The target is a polymerase X family protein from the Parcubacteria group.

Target sequence: MVDYAINREIAELFRQKAEQFRSKQGESSFFRARAYTRAADAIDHLEESLSDMYRRSWIAGMQKIDGIGPRIARDIERELVRRGITR

Starting minibinder sequence: SMTLVEHLLDAVRRFRESGDAERAAREGYERLKAANPGNPALGEAAFRAFLEVLRAARRYVKAGKSDFEAFEMGLADLPDDPSLEQLEEALR

All structures and outcomes here are computed predictions, and none has been checked by experiment.

## Step 1: Lys65 and Leu84

The binder receives alanine in place of Lys65, which forms a salt bridge with target Asp66, and arginine in place of Leu84, which rests against target Ser28. For binding, the pair is predicted to be very harmful, so the starting design remains the reference, the design to beat. No reliable complex emerges, and neither swap can be blamed alone.

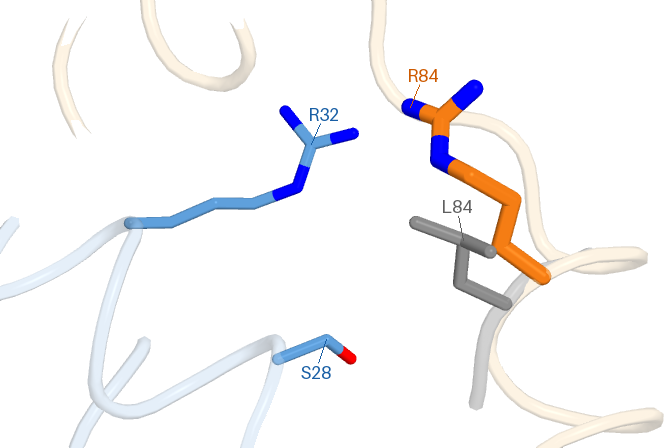
Arginine in place of Leu84, overlaid on the reference pose, with the old side chain gray, the new one orange, and target Ser28 and Arg32 blue. Here and below, any dashes link polar atoms that lie close in one sampled model; the discussion ignores those that don't recur across predictions.

## Step 2: Glu88

Histidine goes in place of Glu88, a helix 5 residue that hydrogen-bonds to both the side chain and backbone of target Ser28. This binder is predicted to bind far more weakly than the reference. Its placement is uncertain, perhaps because a ring cannot reproduce the carboxylate's hydrogen bonds.

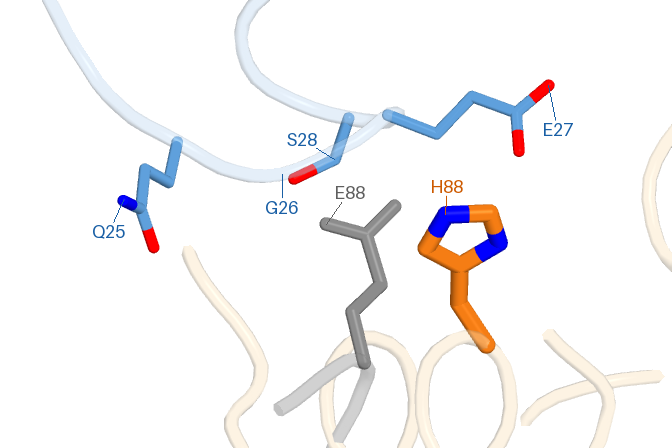
Histidine in place of Glu88, with target Glu27 and Ser28.

## Step 3: Asp77 and Asp80

Tyrosine goes in place of both Asp77, which grazes target Gly69, Pro70 and Arg71, and Asp80, a loop residue against target Phe21. These swaps are expected to lower affinity sharply. The binder finds no dependable position; two bulky rings may fit poorly, or the lost negative charges may matter.

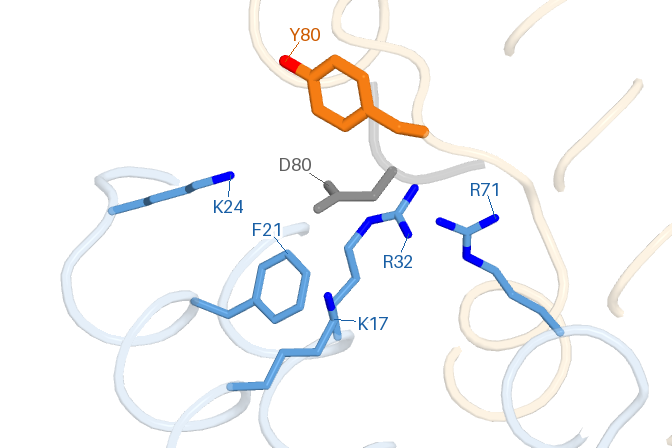
Tyrosine in place of Asp80, overlaid on the reference pose, with target Phe21, Lys24 and Arg32.

## Step 4: Glu88

Leucine in place of Glu88 puts a hydrocarbon where the binder hydrogen-bonds to target Ser28. The variant is modelled to bind worse. Leucine still touches Ser28 but cannot form those bonds, and contacts shift elsewhere. Packing alone appears to be a poor substitute here.

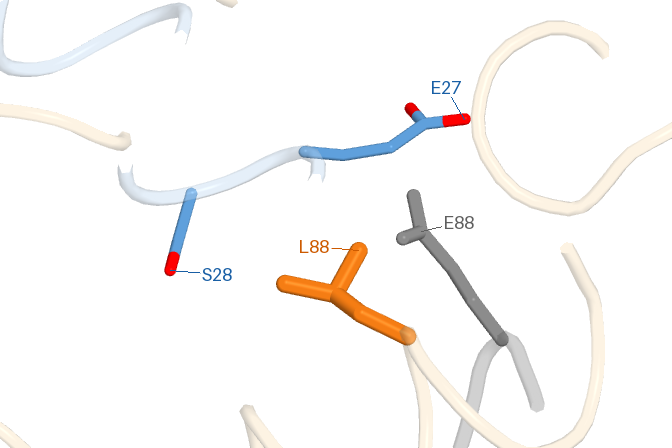
Leucine in place of Glu88, with target Glu27 and Ser28 and the reference overlaid on the new pose.

## Step 5: Ala76

Proline goes in place of Ala76, which brushes target Ala35 and Arg71 from helix 4. The predicted effect on binding is severely harmful. No trustworthy pose results, possibly because proline distorts the helix or crowds a space suited to alanine.

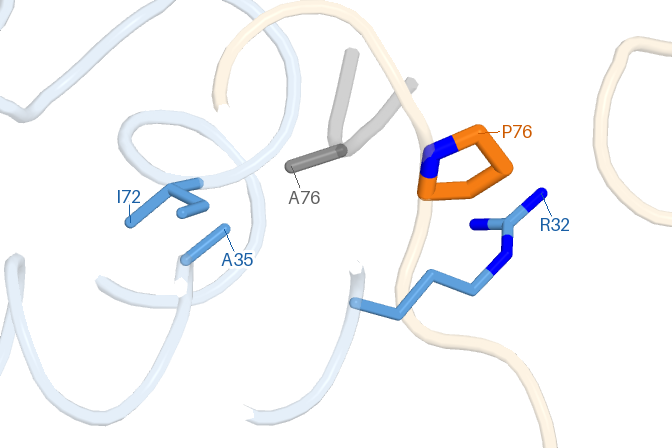
Proline in place of Ala76, overlaid on the reference pose, with target Arg32, Ala35 and Ile72.

## Step 6: Leu84

Aspartate goes in place of Leu84, the helix 5 residue resting on target Ser28. Computed binding is far weaker than that of the reference, and the complex is poorly defined. Both charged residues tried here occur in much weaker designs, suggesting a preference for a nonpolar side chain.

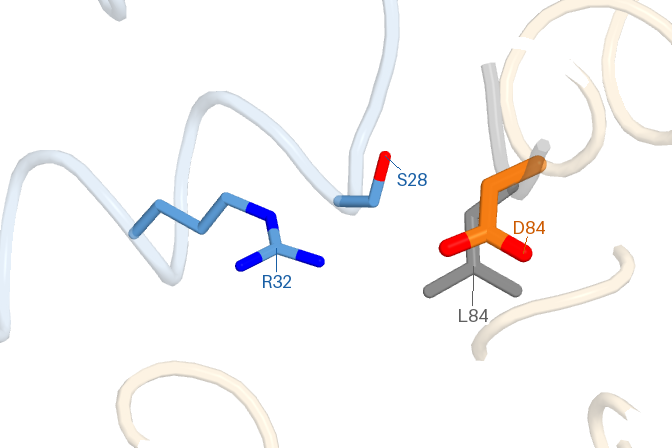
Aspartate in place of Leu84, with target Ser28 and Arg32.

## Step 7: Arg59 and Ala76

Lysine in place of Arg59, which meets target Pro70 from helix 3, accompanies proline in place of Ala76, near target Ala35. The pair is expected to reduce affinity greatly and gives no settled pose. Proline alone has a similar effect, so little can be learned about the lysine.

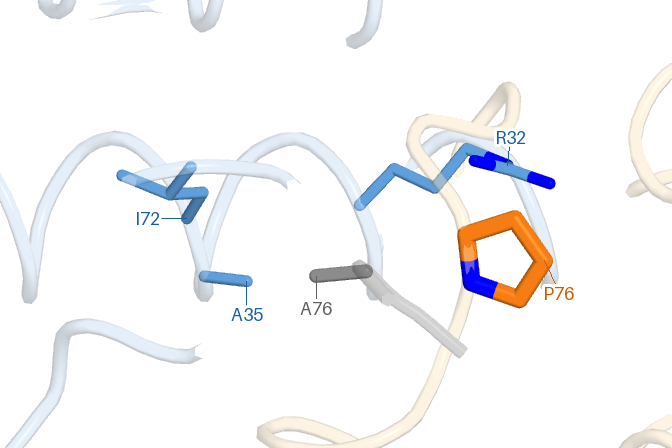
Proline in place of Ala76, overlaid on the reference pose beside target Arg32, Ala35 and Ile72.

## Step 8: Asp80

Glutamate in place of Asp80 lengthens the acidic loop residue lying against target Phe21. The variant is predicted to bind better and becomes the reference. Glu80 keeps the Phe21 contact and adds a salt bridge to target Lys24, probably because the extra methylene brings the charges within reach.

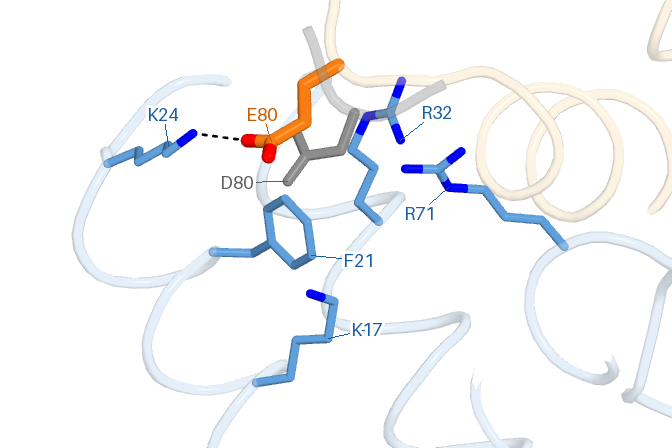
Glutamate in place of Asp80, with target Phe21, Lys24 and Arg32.

## Step 9: Phe68

Glutamate goes in place of Phe68, which lies against target Phe31 and Arg34 from helix 4. For predicted binding, the swap is beneficial, and it joins Glu80 in the reference. Glu68 still touches Phe31 and now forms a salt bridge with Arg34. Pairing with that charge seems worth more than the aromatic ring.

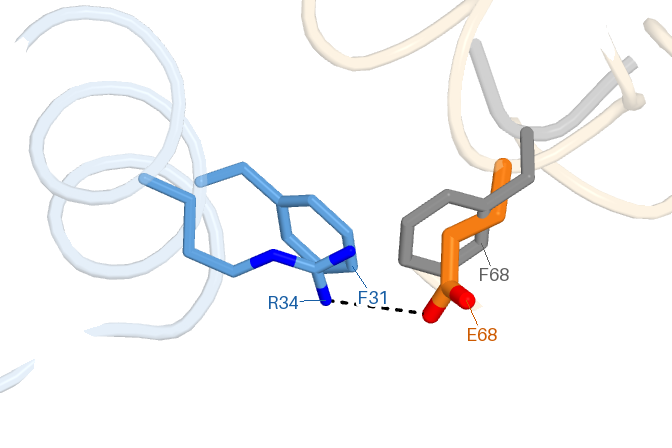
Glutamate in place of Phe68, with target Phe31 and Arg34.

## Step 10: Arg48

Glutamate in place of Arg48 reverses a helix 3 charge that has no lasting contact with the target. This binder is predicted to bind about as strongly as the reference and is not kept. Glu48 also lacks a partner, suggesting that added negative charge needs the right location to help.

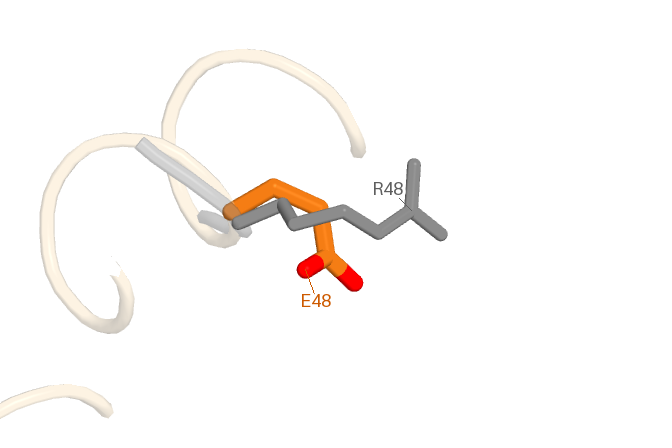
Glutamate in place of Arg48, with no target residue near enough to draw.

## Step 11: Glu72

Aspartate goes in place of Glu72, a helix 4 residue that touches target Phe31, Arg34 and Ala35 and forms salt bridges with Arg34 and Arg38. The swap is expected to lower affinity steeply. No reliable pose remains even though the charge is conserved, which points to side-chain length as the likely requirement.

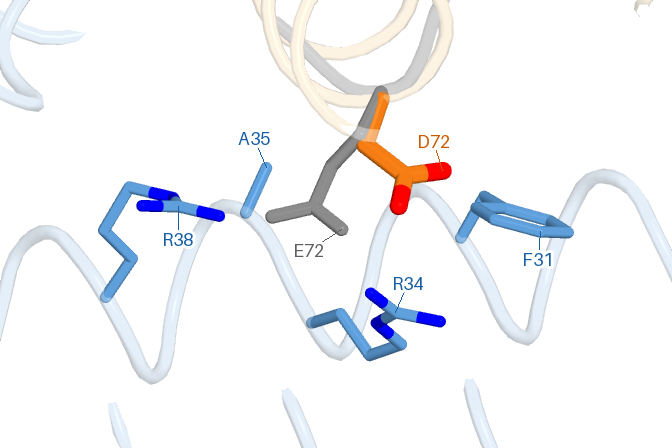
Aspartate in place of Glu72, overlaid on the reference pose, with target Phe31, Arg34, Ala35 and Arg38.

## Step 12: Ala76

Phenylalanine goes in place of Ala76, which now lightly contacts target Arg32, Ala35, Arg71 and Ile72. The variant is modelled to bind far worse and cannot be placed with confidence. Together with the proline result, this suggests room for only a small, helix-friendly residue.

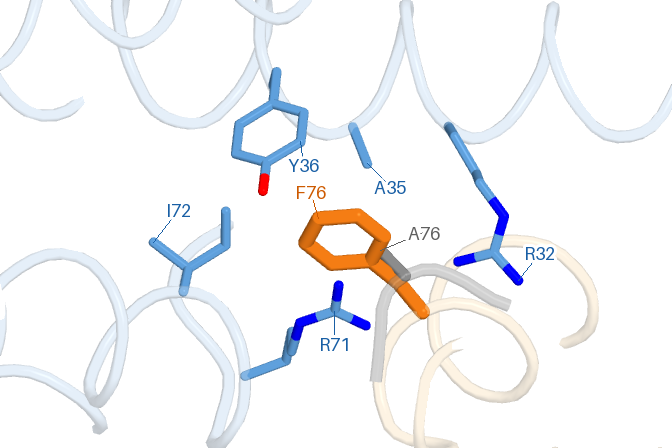
Phenylalanine in place of Ala76, with target Arg32, Ala35, Arg71 and Ile72.

## Step 13: Met73 and Glu88

Leucine goes in place of Met73, which covers target Gly67, and lysine in place of Glu88, the partner of target Ser28. For binding, the combination is predicted to be very damaging, and the pose is unresolved. Losing Glu88's hydrogen bonds would fit the earlier results, though the leucine may contribute.

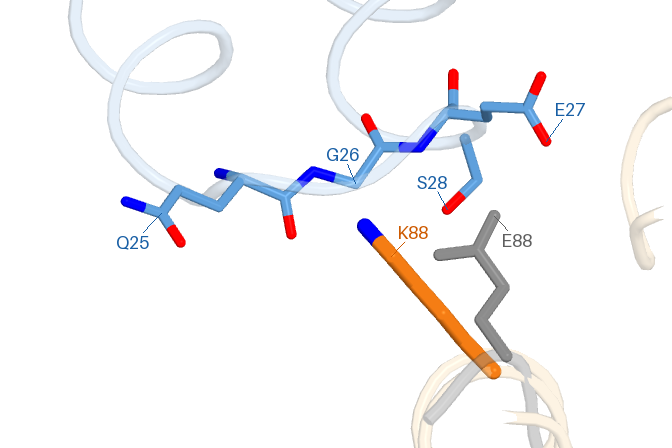
Lysine in place of Glu88, overlaid on the reference pose, with target Glu27 and Ser28.

## Step 14: Lys65 and Ser83

Serine goes in place of Lys65, the loop residue paired with target Asp66, and glutamine in place of Ser83, a helix 5 residue without a steady target partner. This binder is predicted to bind more strongly and becomes the reference.

Neither new residue keeps contact with the target. Elsewhere, binder Glu80 gains packing against target Arg32 and binder Glu88 bonds to the backbone of target Glu27, while binder Glu85 loses its hydrogen bond to target Ser29. The benefit may be indirect; the contacts do not settle its cause or which swap is responsible.

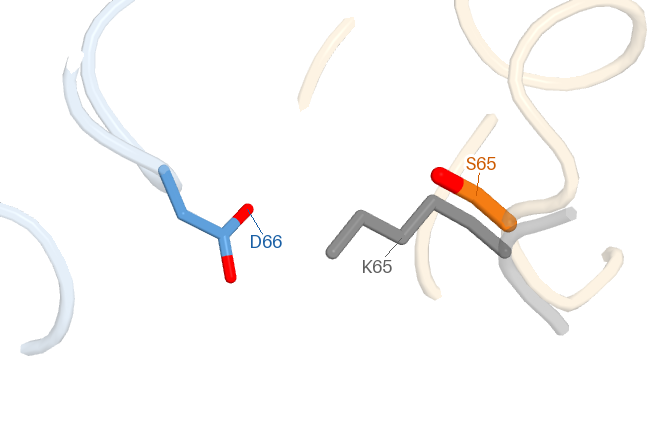
Serine in place of Lys65, with target Asp66.

## Step 15: Glu72 and Leu78

Glutamine goes in place of Glu72, which bridges to target Arg34 and Arg38, and valine in place of Leu78, a loop residue whose backbone bonds to target Arg32. The swaps are expected to leave affinity roughly intact and are not kept.

Gln72 loses the salt bridges but retains the packing and hydrogen-bonds to Arg34, while Val78 preserves the backbone bond. Length seems to matter more than charge at position 72, although the swaps could offset each other.

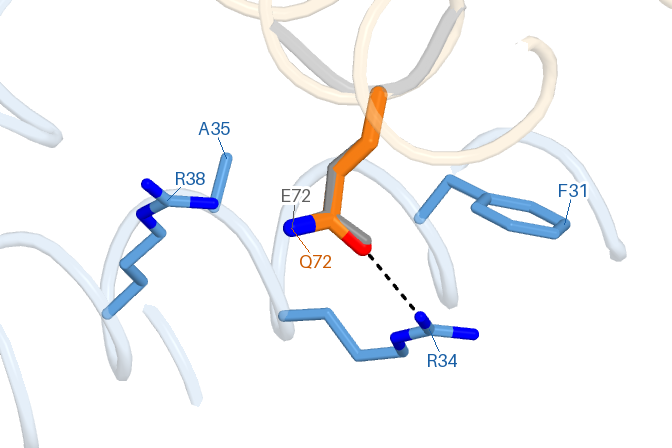
Glutamine in place of Glu72, with target Phe31, Arg34, Ala35 and Arg38.

## Step 16: Met73 and Leu78

Valine goes in place of Met73, against target Gly67, and glutamine in place of Leu78, bonded through its backbone to target Arg32. The variant is predicted to bind much worse. Both contacts survive and others appear, although binder Glu80 stops packing against Arg32. The contacts explain little, but valine's poor helix-forming tendency may play a part.

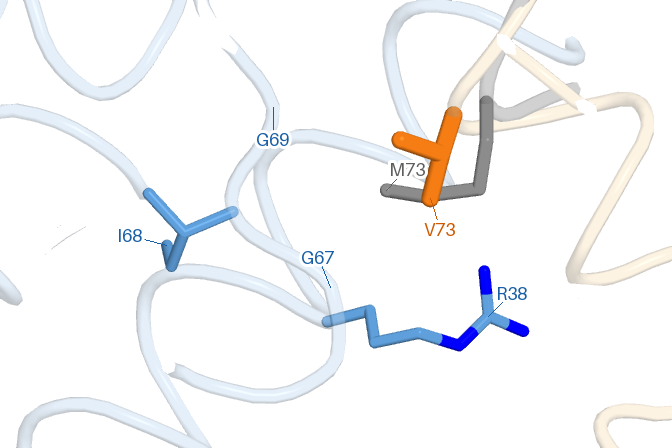
Valine in place of Met73, with target Arg38, Gly67, Ile68 and Gly69.

## Step 17: Leu75

Aspartate goes in place of Leu75, which nestles against target Ser28 and Arg32 from helix 4. The swap is highly detrimental to predicted binding. Asp75 gains a salt bridge to Arg32 but loses Ser28, and binder Glu80 loses its Arg32 contact. The new charge pair apparently cannot replace leucine's nonpolar packing.

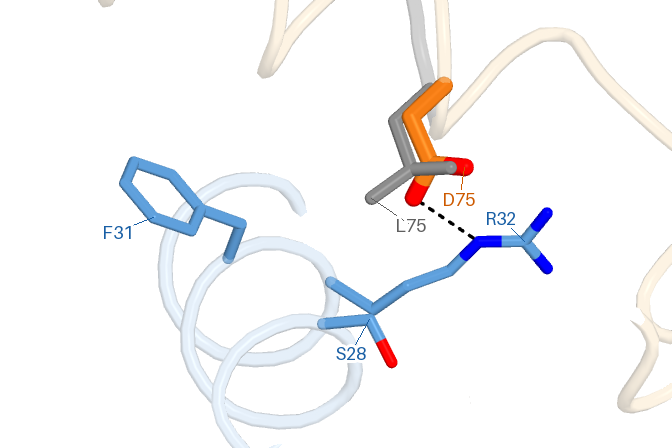
Aspartate in place of Leu75, with target Ser28, Phe31 and Arg32.

## Step 18: Leu78 and Glu80

Glutamate goes in place of Leu78, a backbone partner of target Arg32, and tryptophan in place of Glu80, which engages target Phe21, Lys24 and Arg32. Computed binding falls far below that of the reference. Trp80 holds no steady contact, the backbone of Glu78 switches to target Arg71, and binder Pro79 releases Arg32. The loop probably rearranges, through either swap or both.

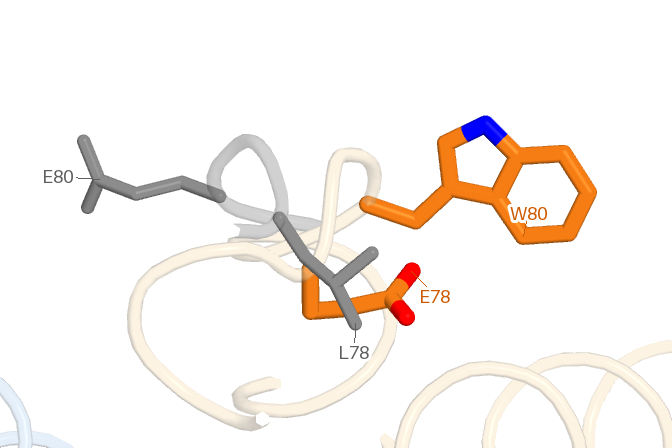
Glutamate in place of Leu78 and tryptophan in place of Glu80, with the reference overlaid on the new pose and no target residue near enough to draw.

## Step 19: Leu78

Tyrosine goes in place of Leu78, whose backbone bonds to target Arg32. The swap is expected to lower affinity. That bond persists, but binder Glu80 no longer lies against Arg32, so the larger side chain may disturb the loop.

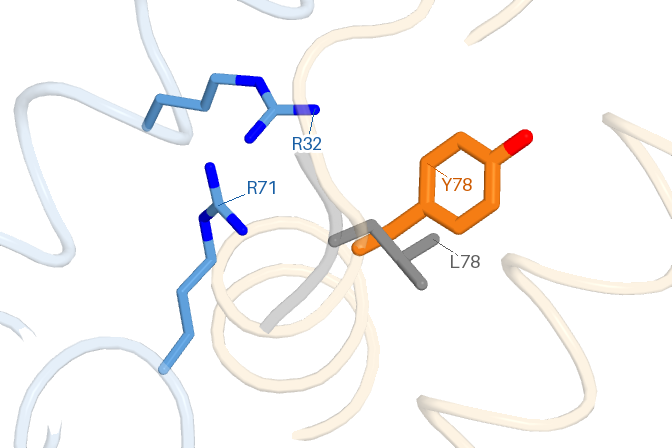
Tyrosine in place of Leu78, with target Arg32 and Arg71.

## What the predictions favor

The best design is the reference from step 14, carrying Ser65, Glu68, Glu80 and Gln83. It has a confidently modelled interface and is predicted to bind far better than the starting design.

Final sequence: SMTLVEHLLDAVRRFRESGDAERAAREGYERLKAANPGNPALGEAAFRAFLEVLRAARRYVKAGSSDEEAFEMGLADLPEDPQLEQLEEALR

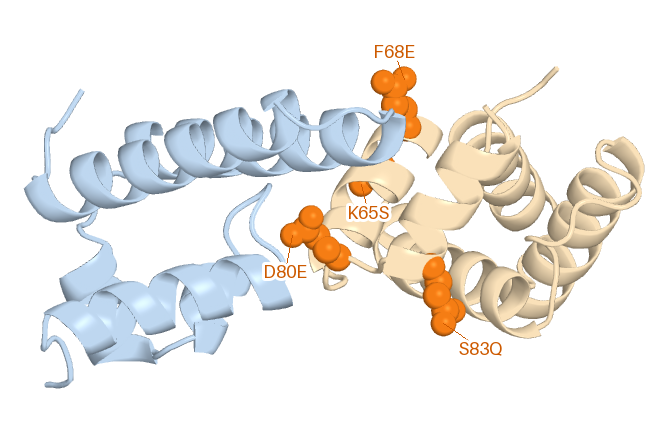
The final complex, with the target pale blue, the binder pale orange and the side chains that differ from the start as orange spheres.

The predictions favor acidic side chains that can reach the target's basic ones: binder Glu68, Glu69 and Glu72 for target Arg34 and Arg38, and binder Glu80 for target Lys24. At position 72, glutamine also appears tolerable. Binder Glu88 supplies hydrogen bonds around target Ser28, and every design that replaces it fares worse.

Nonpolar packing completes the interface, with binder Val5 and Phe71 on target Phe31, Met73 on target Gly67, and Leu75 on target Ser28 and Arg32. The binder's loop at positions 78 and 79 holds Arg32 through its backbone. The predictions argue against shortening residue 72, putting aspartate at 75 or 84, placing proline or a large residue at 76, and adding aromatic bulk to the loop at 78 to 80.